Interviewer: This site on a Crp/Fnr family transcriptional regulator from an unclassified Mesorhizobium mixes charged and nonpolar side chains across strands and loops. A nanobody has to cover greasy surface without burying charges unpaired.

Target: MPGKTTLPTRSVTDISALFKVLERRDDITPGDRAILEDGPWRTRDYEVGDEIVAEHSEPKESCVIVAGITGRTVTFADGRRQITALHIPGDFVDLHAFLLHVMDHNVVALAPARMAFIGHDRLRRITDSHQHLFRVLSTVLAVDAAIQRVWIACLGRRSAGAHLAHLICEMFLRMEVVGMTRGRSFEFPVTQSMLADTIGLSIVHLNRTLMELRRADLITWERKVVTITNWDRLARAAEFDGTYLNLRKEPR

Starting nanobody: QVQLVESGGGLVQAGGSLRLSCAASGIIFDLYTMAWYRQDPGKQRALVARIDTRGDTDYDDSVKGRFTISRDNAKNTVHLQMNSLKPEDTAVYYCNAVNEIWFLNYWGQGTQVTVSS

Co-folded model of the target and the binder:
């Protein structure tokens, strides 16, 4: 019934979520903002399953999510997939390629996505001339690494229920930073298959785990809306400590 | 299940008024840009009015000054107050909800507005 719907194109400052993330952790002056916003930035849209950055590539740009959700992925010889990171609007997915040059994993669109790209030559000029912005970008890398360490611990030692609870706690806080929560609710439009690949479970085991969290009245999850019934109870089930997210404003 | 349910359409004489309402469920309403579109037979849907998450509005030139879009985030509703109606306003009016961050786009079933001479 509806014809092609043309929604307004985002403004030339579509990286506003990036600044919400940066400003949560640091004092970003109007001058700092202007320098980074100037880019130049280019955007590109992706469909579910599209490869945004390929393993073994040598990209000359790094990108931030404007809209959608992406995953860092590893696919094994038997066809199983592990999602080793989830990224949301405001996140760089590959800032480390600015320094390491070669991608050691794939970045894939898990939902329709719009990405904003900035050239590595521009990032080099920025970091050569603006020491504060270099520390700001270094903090992005440090937090990304901190999240990865926690994910490793969850994959290795948390039960299925505690791991899923932990992911929900983390995603809530990360979405809160970019203004995507209301009360204790957020939209999380991932498939059960993607969630299973994130937690390292079969779809059957994931569904059982979700049912357990729902029956314990720790969450509701309906129509892509996740609601945390009681933060303290969910955080206790997860043994969640959000310190690793570094969500305090501390000038660097 | 996401639902957008329109009401308030009907038959009205030229110069009259109608108030369209759209009730949303299954979404976090505050995160959506809400809009009204209308469709003439054989044509594509055309934007009539839009209200974003901050409450900023935008109107098609043909309705500016006559129509007012508003939203009530506590009740998950968006409204279109249509004054000084003209026969050319006759169309099916559709409620639309968009979350541009997640590429989520929903439509209501439409409600008929008919303006007689």
């Amino acid at each position: 019934m509806p014809g092609k719907t043309t929604l307004p194109t985002r403004s030339v400052t579509d990286i506003s979520a990036l600044f919400k993330v940066l400003e949560r952790r640091d004092d970003i002056t109007p001058g700092d903002r202007a320098i980074l916003e100037d880019g130049p930035w280019r955007t590109r849209d992706y469909e579910v399953g599209d490869e945004i950055v390929a393993e073994h590539s040598e990209p000359k740009e790094s990108c931030v999510i404007v809209a959608g959700i992406t995953g860092r992925t590893v696919t094994f010889a038997d066809g199983r997939r592990q999602i080793t990171a989830l990224h949301i609007p405001g996140d760089f997915v590959d800032l480390h390629a600015f320094l390491l040059h070669v991608m050691d994993h794939n970045v894939v669109a898990l939902a329709p996505a719009r990405m904003a790209f900035i050239g590595h030559d521009r990032l080099r000029r920025i970091t050569d001339s603006h020491q504060h912005l270099f520390r700001v970008l270094s903090t992005v890398l440090a937090v990304d690494a901190a999240i990865q360490r926690v994910w490793i611990a969850c994959l290795g030692r948390r039960s299925a229920g505690a791991h899923l609870a932990h992911l929900i706690c983390e995603m809530f806080l990360r979405m809160e930073v970019v203004g995507m929560t209301r009360g204790r609710s957020f939209e999380f439009p991932v498939t059960q298959s993607m969630l299973a690949d994130t937690i390292g479970l079969s779809i059957v085991h994931l569904n059982r785990t979700l049912m357990e969290l729902r029956r314990a009245d720790l969450i509701t999850w309906e129509r892509k809306v996740v609601t945390i019934t009681n933060w303290d109870r969910l955080a206790r089930a997860a043994e969640f400590d959000g310190t690793y997210l570094n969500l305090r404003k501390e000038p660097r | 299940q996401v639902q957008l349910v329109e009401s308030g359409g009907g038959l009205v004489q030229a110069g009259g008024s109608l108030r369209l309402s759209c009730a949303a469920s299954g979404i976090i309403f505050d995160l959506y840009t809400m809009a009204w579109y209308r469709q003439d037979p054989g044509k594509q849907r055309a934007l009539v009015a839009r209200i974003d998450t901050r409450g900023d509005t935008d109107y098609d030139d043909s309705v500016k000054g006559r129509f007012t879009i508003s939203r009530d985030n506590a009740k998950n509703t968006v409204h279109l107050q249509m004054n000084s109606l003209k026969p050319e306003d006759t169309a099916v009016y559709y409620c639309n909800a968009v979350n541009e961050i997640w590429f989520l786009n929903y439509w209501g079933q439409g409600t008929q507005v008919t303006v007689s001479s």

Designer: Every complex here is modelled, so every binding outcome is a prediction. Numbering runs sequentially along each chain, without an antibody scheme.

Interviewer: What does D30G+Y32L+R50A+F103Y do to the nanobody?

Designer: The modelled interface deteriorates sharply, with no reliable pose. In the start, CDR1's Asp30 forms a salt bridge with target Arg182, and Tyr32 hydrogen-bonds to target Glu187. Glycine and leucine cannot reproduce those side-chain bonds, though four mutations share the blame.

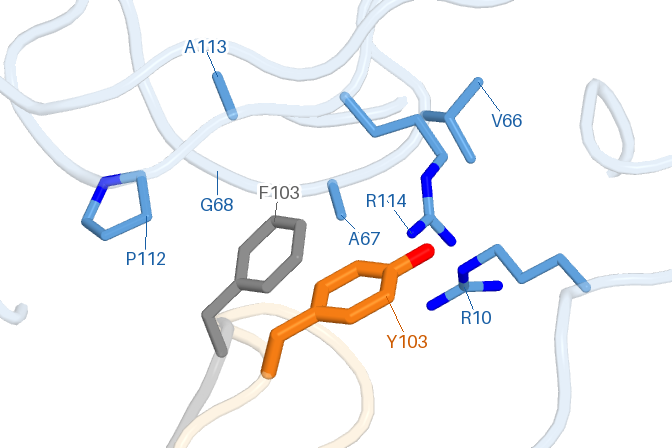
F103Y overlaid on the earlier pose near target Ala67, Pro112 and Arg114, with the old side chain gray, the new orange and target residues blue. Throughout, dashed lines are the polar contacts of just the one model drawn; the text follows the consensus of the predictions, so the two can differ.

Interviewer: And Y32H+R50K+N105H?

Designer: It is expected to reduce affinity greatly, and the pose is uncertain. Histidine may fall short of target Glu187, while CDR2's Arg50 had packed on target Pro8 and CDR3's Asn105 only grazed the target.

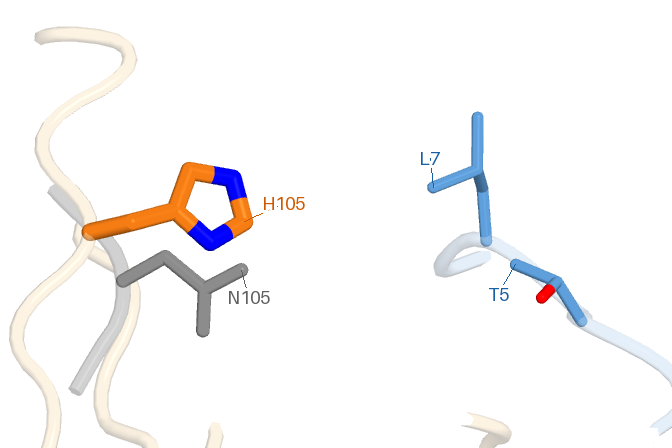
N105H with target Thr5 and Leu7.

Interviewer: What about just D30G+Y32H?

Designer: That is computed to be highly unfavorable, again without a settled pose. Disturbing CDR1's links to target Arg182 and Glu187 together seems enough to undo the complex.

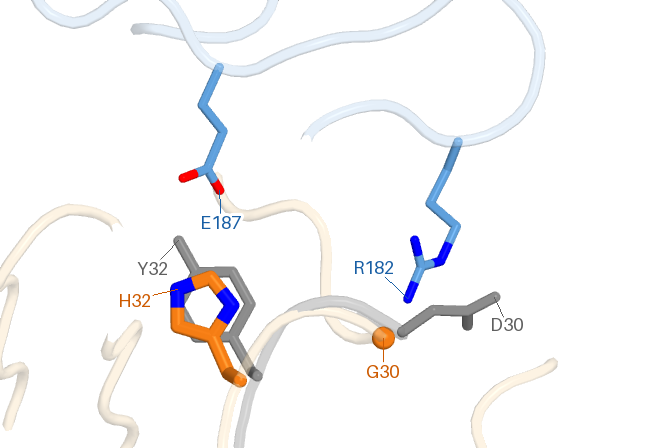
D30G+Y32H with target Arg182 and Glu187.

Interviewer: How does D30E+Y32M+E100D fare?

Designer: The modelled interaction gets much weaker, with no dependable placement. Both acids keep their charge and change their reach, but methionine lacks the hydroxyl that Tyr32 offered target Glu187.

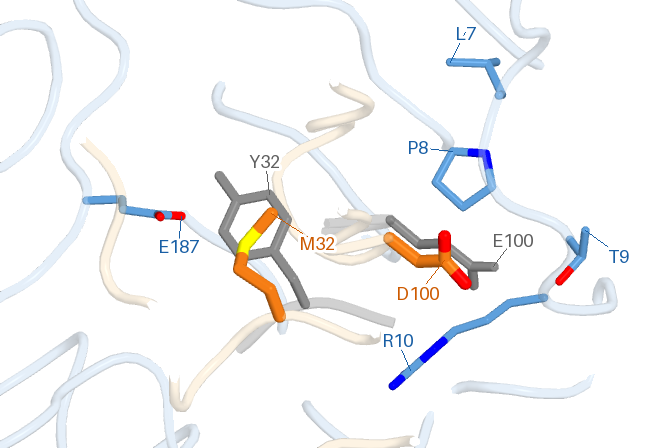
E100D+Y32M with target Pro8, Arg10 and Glu187.

Interviewer: And D30A+R50K+W102H+L104F?

Designer: Predicted affinity falls steeply, and no clear pose emerges. Alanine gives up the salt bridge, and CDR3's Trp102 had covered target Ile69, Pro89, Met175, Met180 and Pro189, a greasy patch that may suit polar histidine poorly. The starting design remains the incumbent.

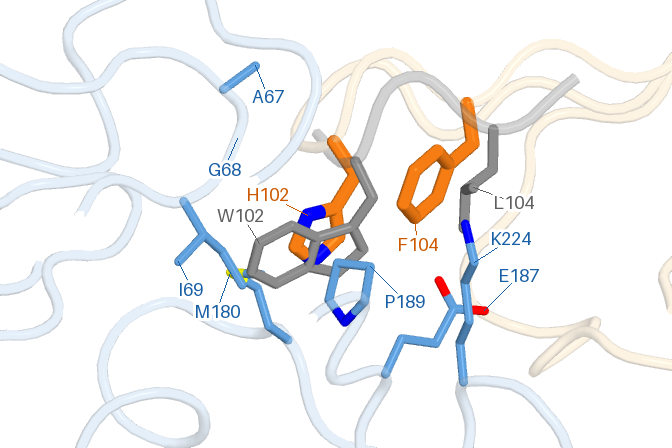
W102H+L104F with target Ile69, Met180, Glu187 and Pro189.

Interviewer: What follows from N99S+I101A+F103Y+L104V, all in CDR3?

Designer: The modelled interface improves greatly, making this the incumbent. Ser99 loses asparagine's bond to target Glu187, but the pose shifts and the binder's Trp102 gains one. Ala101 keeps its backbone bond to target Gly68, Tyr103 hydrogen-bonds to target Asp45, and Val104 makes no lasting contact. The binder's Tyr32 also reaches target Lys224. Smaller side chains may let the loop settle, but no mutation is isolated.

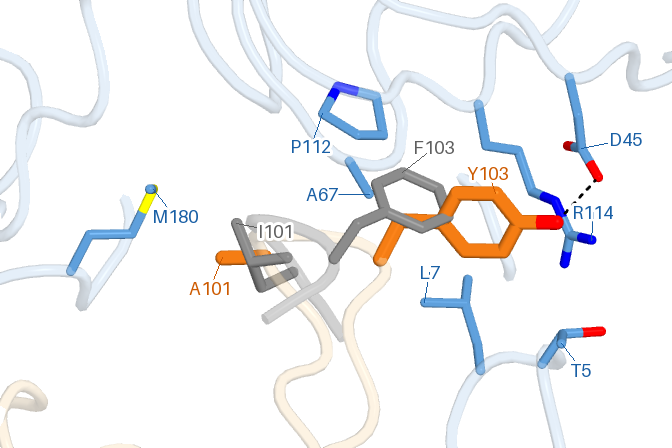
F103Y+I101A with target Leu7, Asp45, Pro112 and Met180.

Interviewer: On that background, G26P+I27E+S99G+E100G?

Designer: The set is computed to be very unfavorable, leaving the pose unresolved. The incumbent's Glu100 packs on target Pro8 and pairs with Arg10, which glycine cannot do. Adjacent glycines may also loosen CDR3.

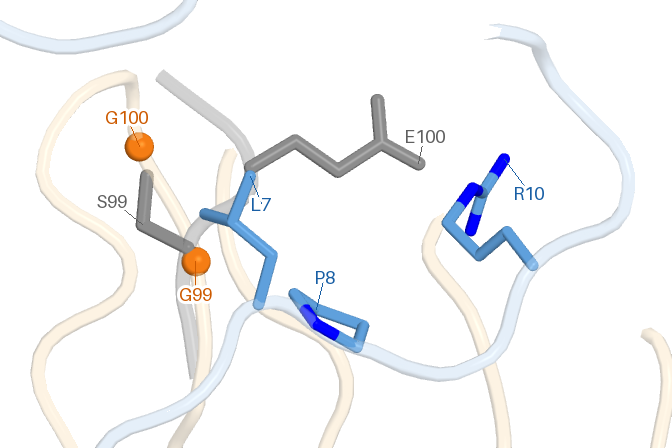
E100G+S99G overlaid on the earlier pose, with target Leu7, Pro8 and Arg10.

Interviewer: And D30G+W102Y+Y103G?

Designer: Predicted affinity is essentially unchanged, so the incumbent stays. In a shifted pose, Gly30 trades the salt bridge for a backbone bond to target Arg182, and Tyr102 bonds to the backbone of target Met180 and Glu187. These may offset the packing and hydrogen bond lost with Tyr103. Asp30 is apparently dispensable in this combination.

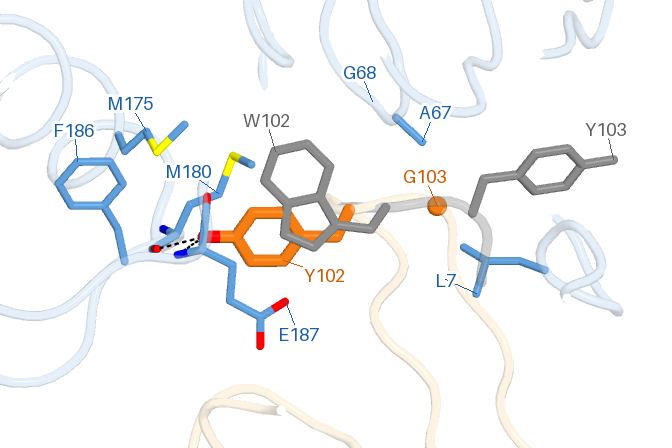
W102Y+Y103G with target Ala67, Met180 and Glu187.

Interviewer: What does S99N+W102L do?

Designer: The modelled interaction gets stronger, and both mutations carry forward. Leu102 packs on target Met180, Glu187 and Pro189, covering less than tryptophan and losing its hydrogen bond, while Asn99 finds no steady partner. The contacts don't explain the gain.

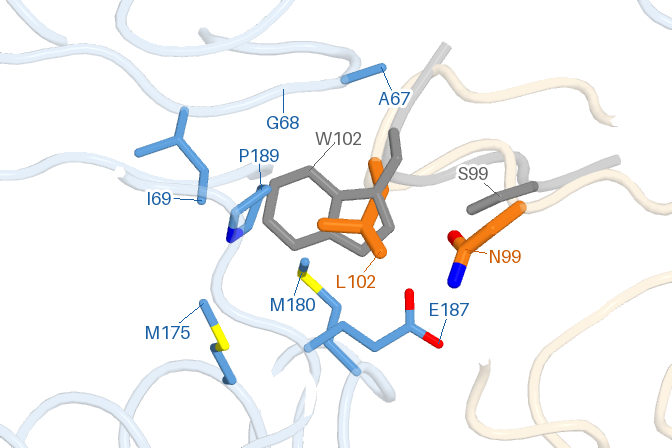
W102L+S99N with target Ile69, Met180, Glu187 and Pro189.

Interviewer: How about L31N+R50H+N96T+Y103H?

Designer: The modelled interface deteriorates badly, with no trustworthy pose. The binder's Leu31 had packed on target Thr181, and Tyr103 had bonded to target Asp45 while covering Ala67 through to the strand bearing Arg114. More polar replacements may pack poorly there. Binder positions 50 and 96 had no stable contacts.

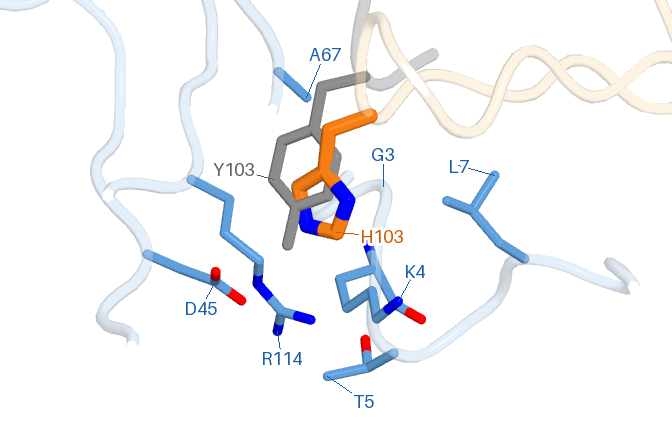
Y103H overlaid on the earlier pose, with target Asp45, Ala67 and Arg114.

Interviewer: And Y32F+N105I?

Designer: That is expected to reduce affinity markedly. Phe32 still packs on target Glu187 but loses the hydrogen bond, while Ile105 gains packing on target Leu7 and Pro8. Covering a carboxylate without bonding to it is the likely cost, although Ile105 could contribute.

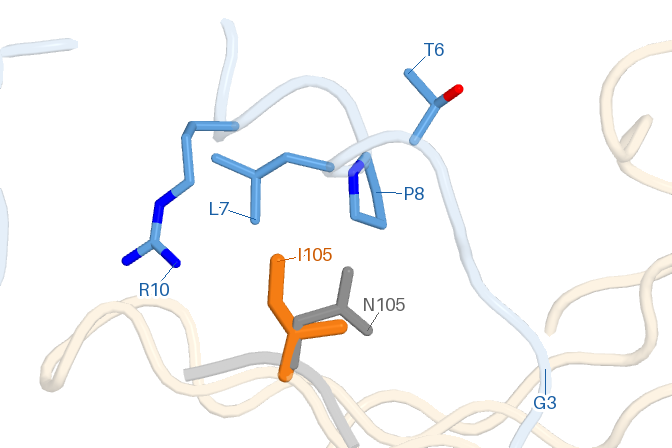
N105I with target Thr6, Leu7 and Pro8.

Interviewer: What of D30N+L102F+N105R?

Designer: The modelled interaction weakens drastically, and the pose is undetermined. Asn30 lacks the charge to pair with target Arg182, Phe102 replaces leucine's packing by target Met180, and Arg105 adds charge at the margin. Earlier designs accommodate aromatics at 102, so ring size alone is a doubtful explanation.

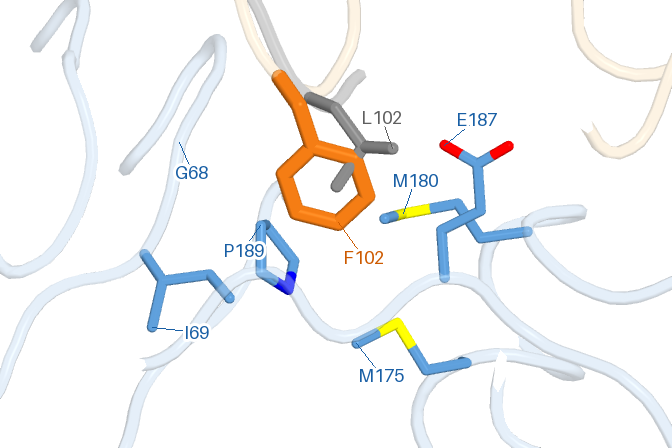
L102F with target Ile69, Met180 and Pro189.

Interviewer: And G26D+Y103L+Y106L?

Designer: This is computed to be favorable and becomes the incumbent. The pose shifts, and CDR1's Asp26 forms a salt bridge with target Arg223, despite nearby Glu222. Leu103 keeps the packing on target Ala67, Pro112, Ala113 and Arg114, and Leu102 reaches target Ile69. These plausibly outweigh the two tyrosines' lost bonds to target Asp45 and Lys224.

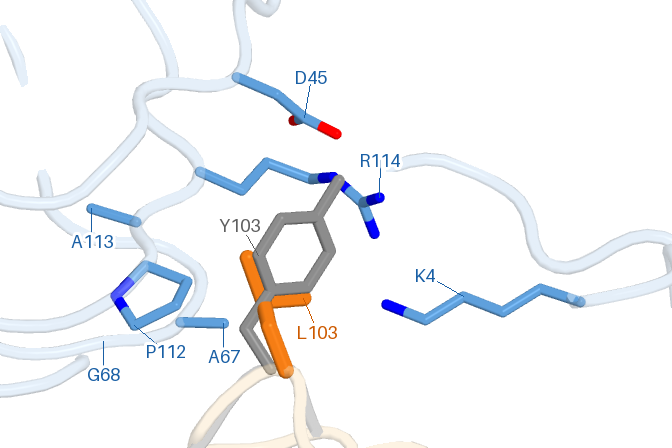
Y103L with target Asp45, Ala67, Pro112 and Arg114.

Interviewer: How does I27V+I28V+Y32G+D58S do?

Designer: Predicted affinity drops heavily, with no convincing pose. Gly32 removes both ring and hydroxyl from target Glu187, and Val28 trims a CDR1 side chain nestled against target Phe186 and Val225. Binder positions 27 and 58 had little or no contact.

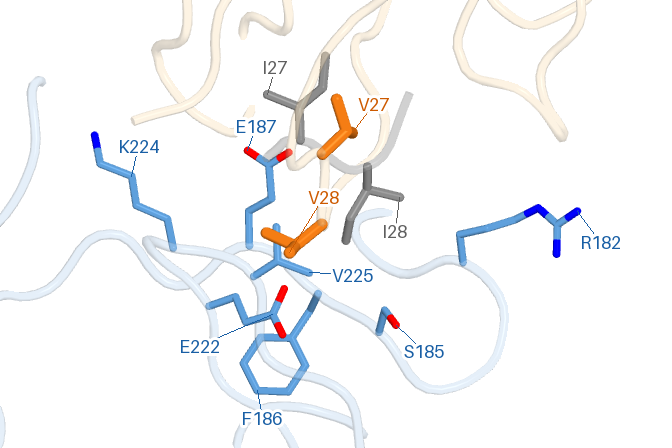
I28V+I27V overlaid on the earlier pose, with target Phe186, Glu187 and Val225.

Interviewer: And D26G+L103F?

Designer: The modelled interface deteriorates. The pose shifts and Gly26 loses the salt bridge to target Arg223, while Phe103 keeps leucine's partners and adds target Asp45. That points to Asp26 being useful, though a nonpolar ring against an acid could also cost something.

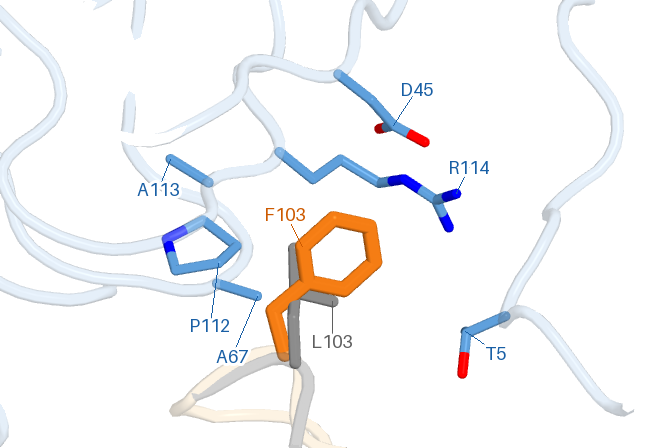
L103F with target Asp45, Ala67, Pro112 and Arg114.

Interviewer: What about I28V+L31M+N96R?

Designer: The modelled interaction gets weaker, so the incumbent holds. Val28 keeps isoleucine's partners, Met31 swaps target Thr181 for Arg182, and Arg96 makes no lasting contact. In the shifted pose, the binder's Asp30 loses its salt bridge to Arg182, which may account for part of the decline.

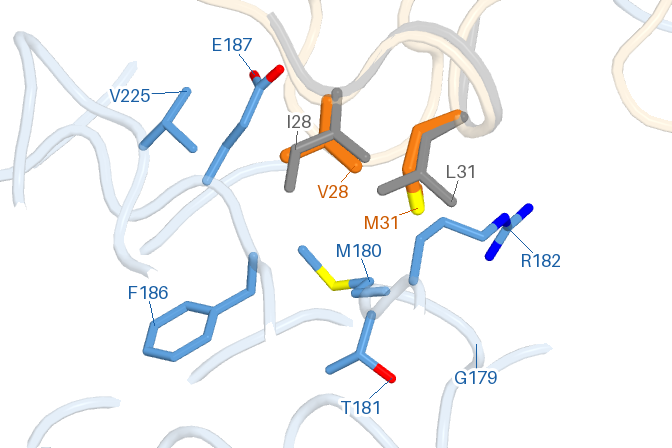
I28V+L31M with target Met180, Thr181, Arg182 and Phe186.

Interviewer: Which design is best overall?

Designer: The one carrying G26D+I101A+W102L+Y103L+L104V+Y106L, with Asn99 restored. It has a confidently modelled interface and is expected to bind much more strongly than the start.

Final nanobody: QVQLVESGGGLVQAGGSLRLSCAASDIIFDLYTMAWYRQDPGKQRALVARIDTRGDTDYDDSVKGRFTISRDNAKNTVHLQMNSLKPEDTAVYYCNAVNEALLVNLWGQGTQVTVSS

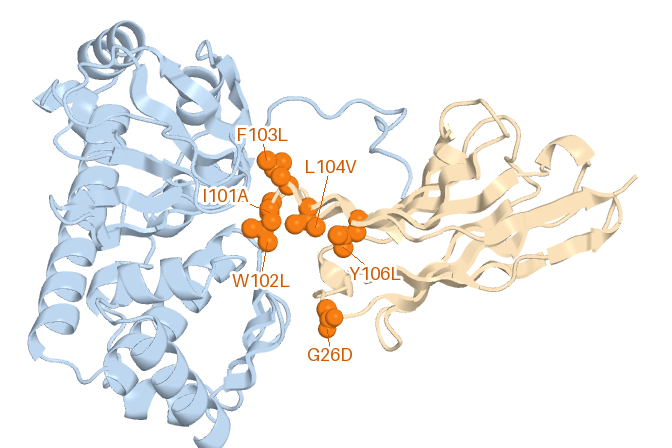
The final complex, with the target pale blue, the binder pale orange and side chains that differ from the start as orange spheres.

Interviewer: So what does this target want from a binder?

Designer: In CDR1, the predictions favor acids at 26 and 30 facing target Arg223 and Arg182, although the latter can be compensated. They favor Ile28 packed along target Ser185 to Glu187 with a backbone bond, Leu31 against target Met180 and Thr181, and Tyr32 donating a hydrogen bond to Glu187.

In CDR3, they favor modest nonpolar side chains: Ala101 with its backbone bonded to target Gly68, Leu102 on the target's Ile69, Met180 and Pro189 patch, and Leu103 over target Ala67 and Pro112 to Arg114.

Since mutations always come in groups, these preferences are inferences. The predictions argue against histidine at 102 or 103 and, most consistently, against replacing Tyr32: every trial that does so is computed to be far less favorable.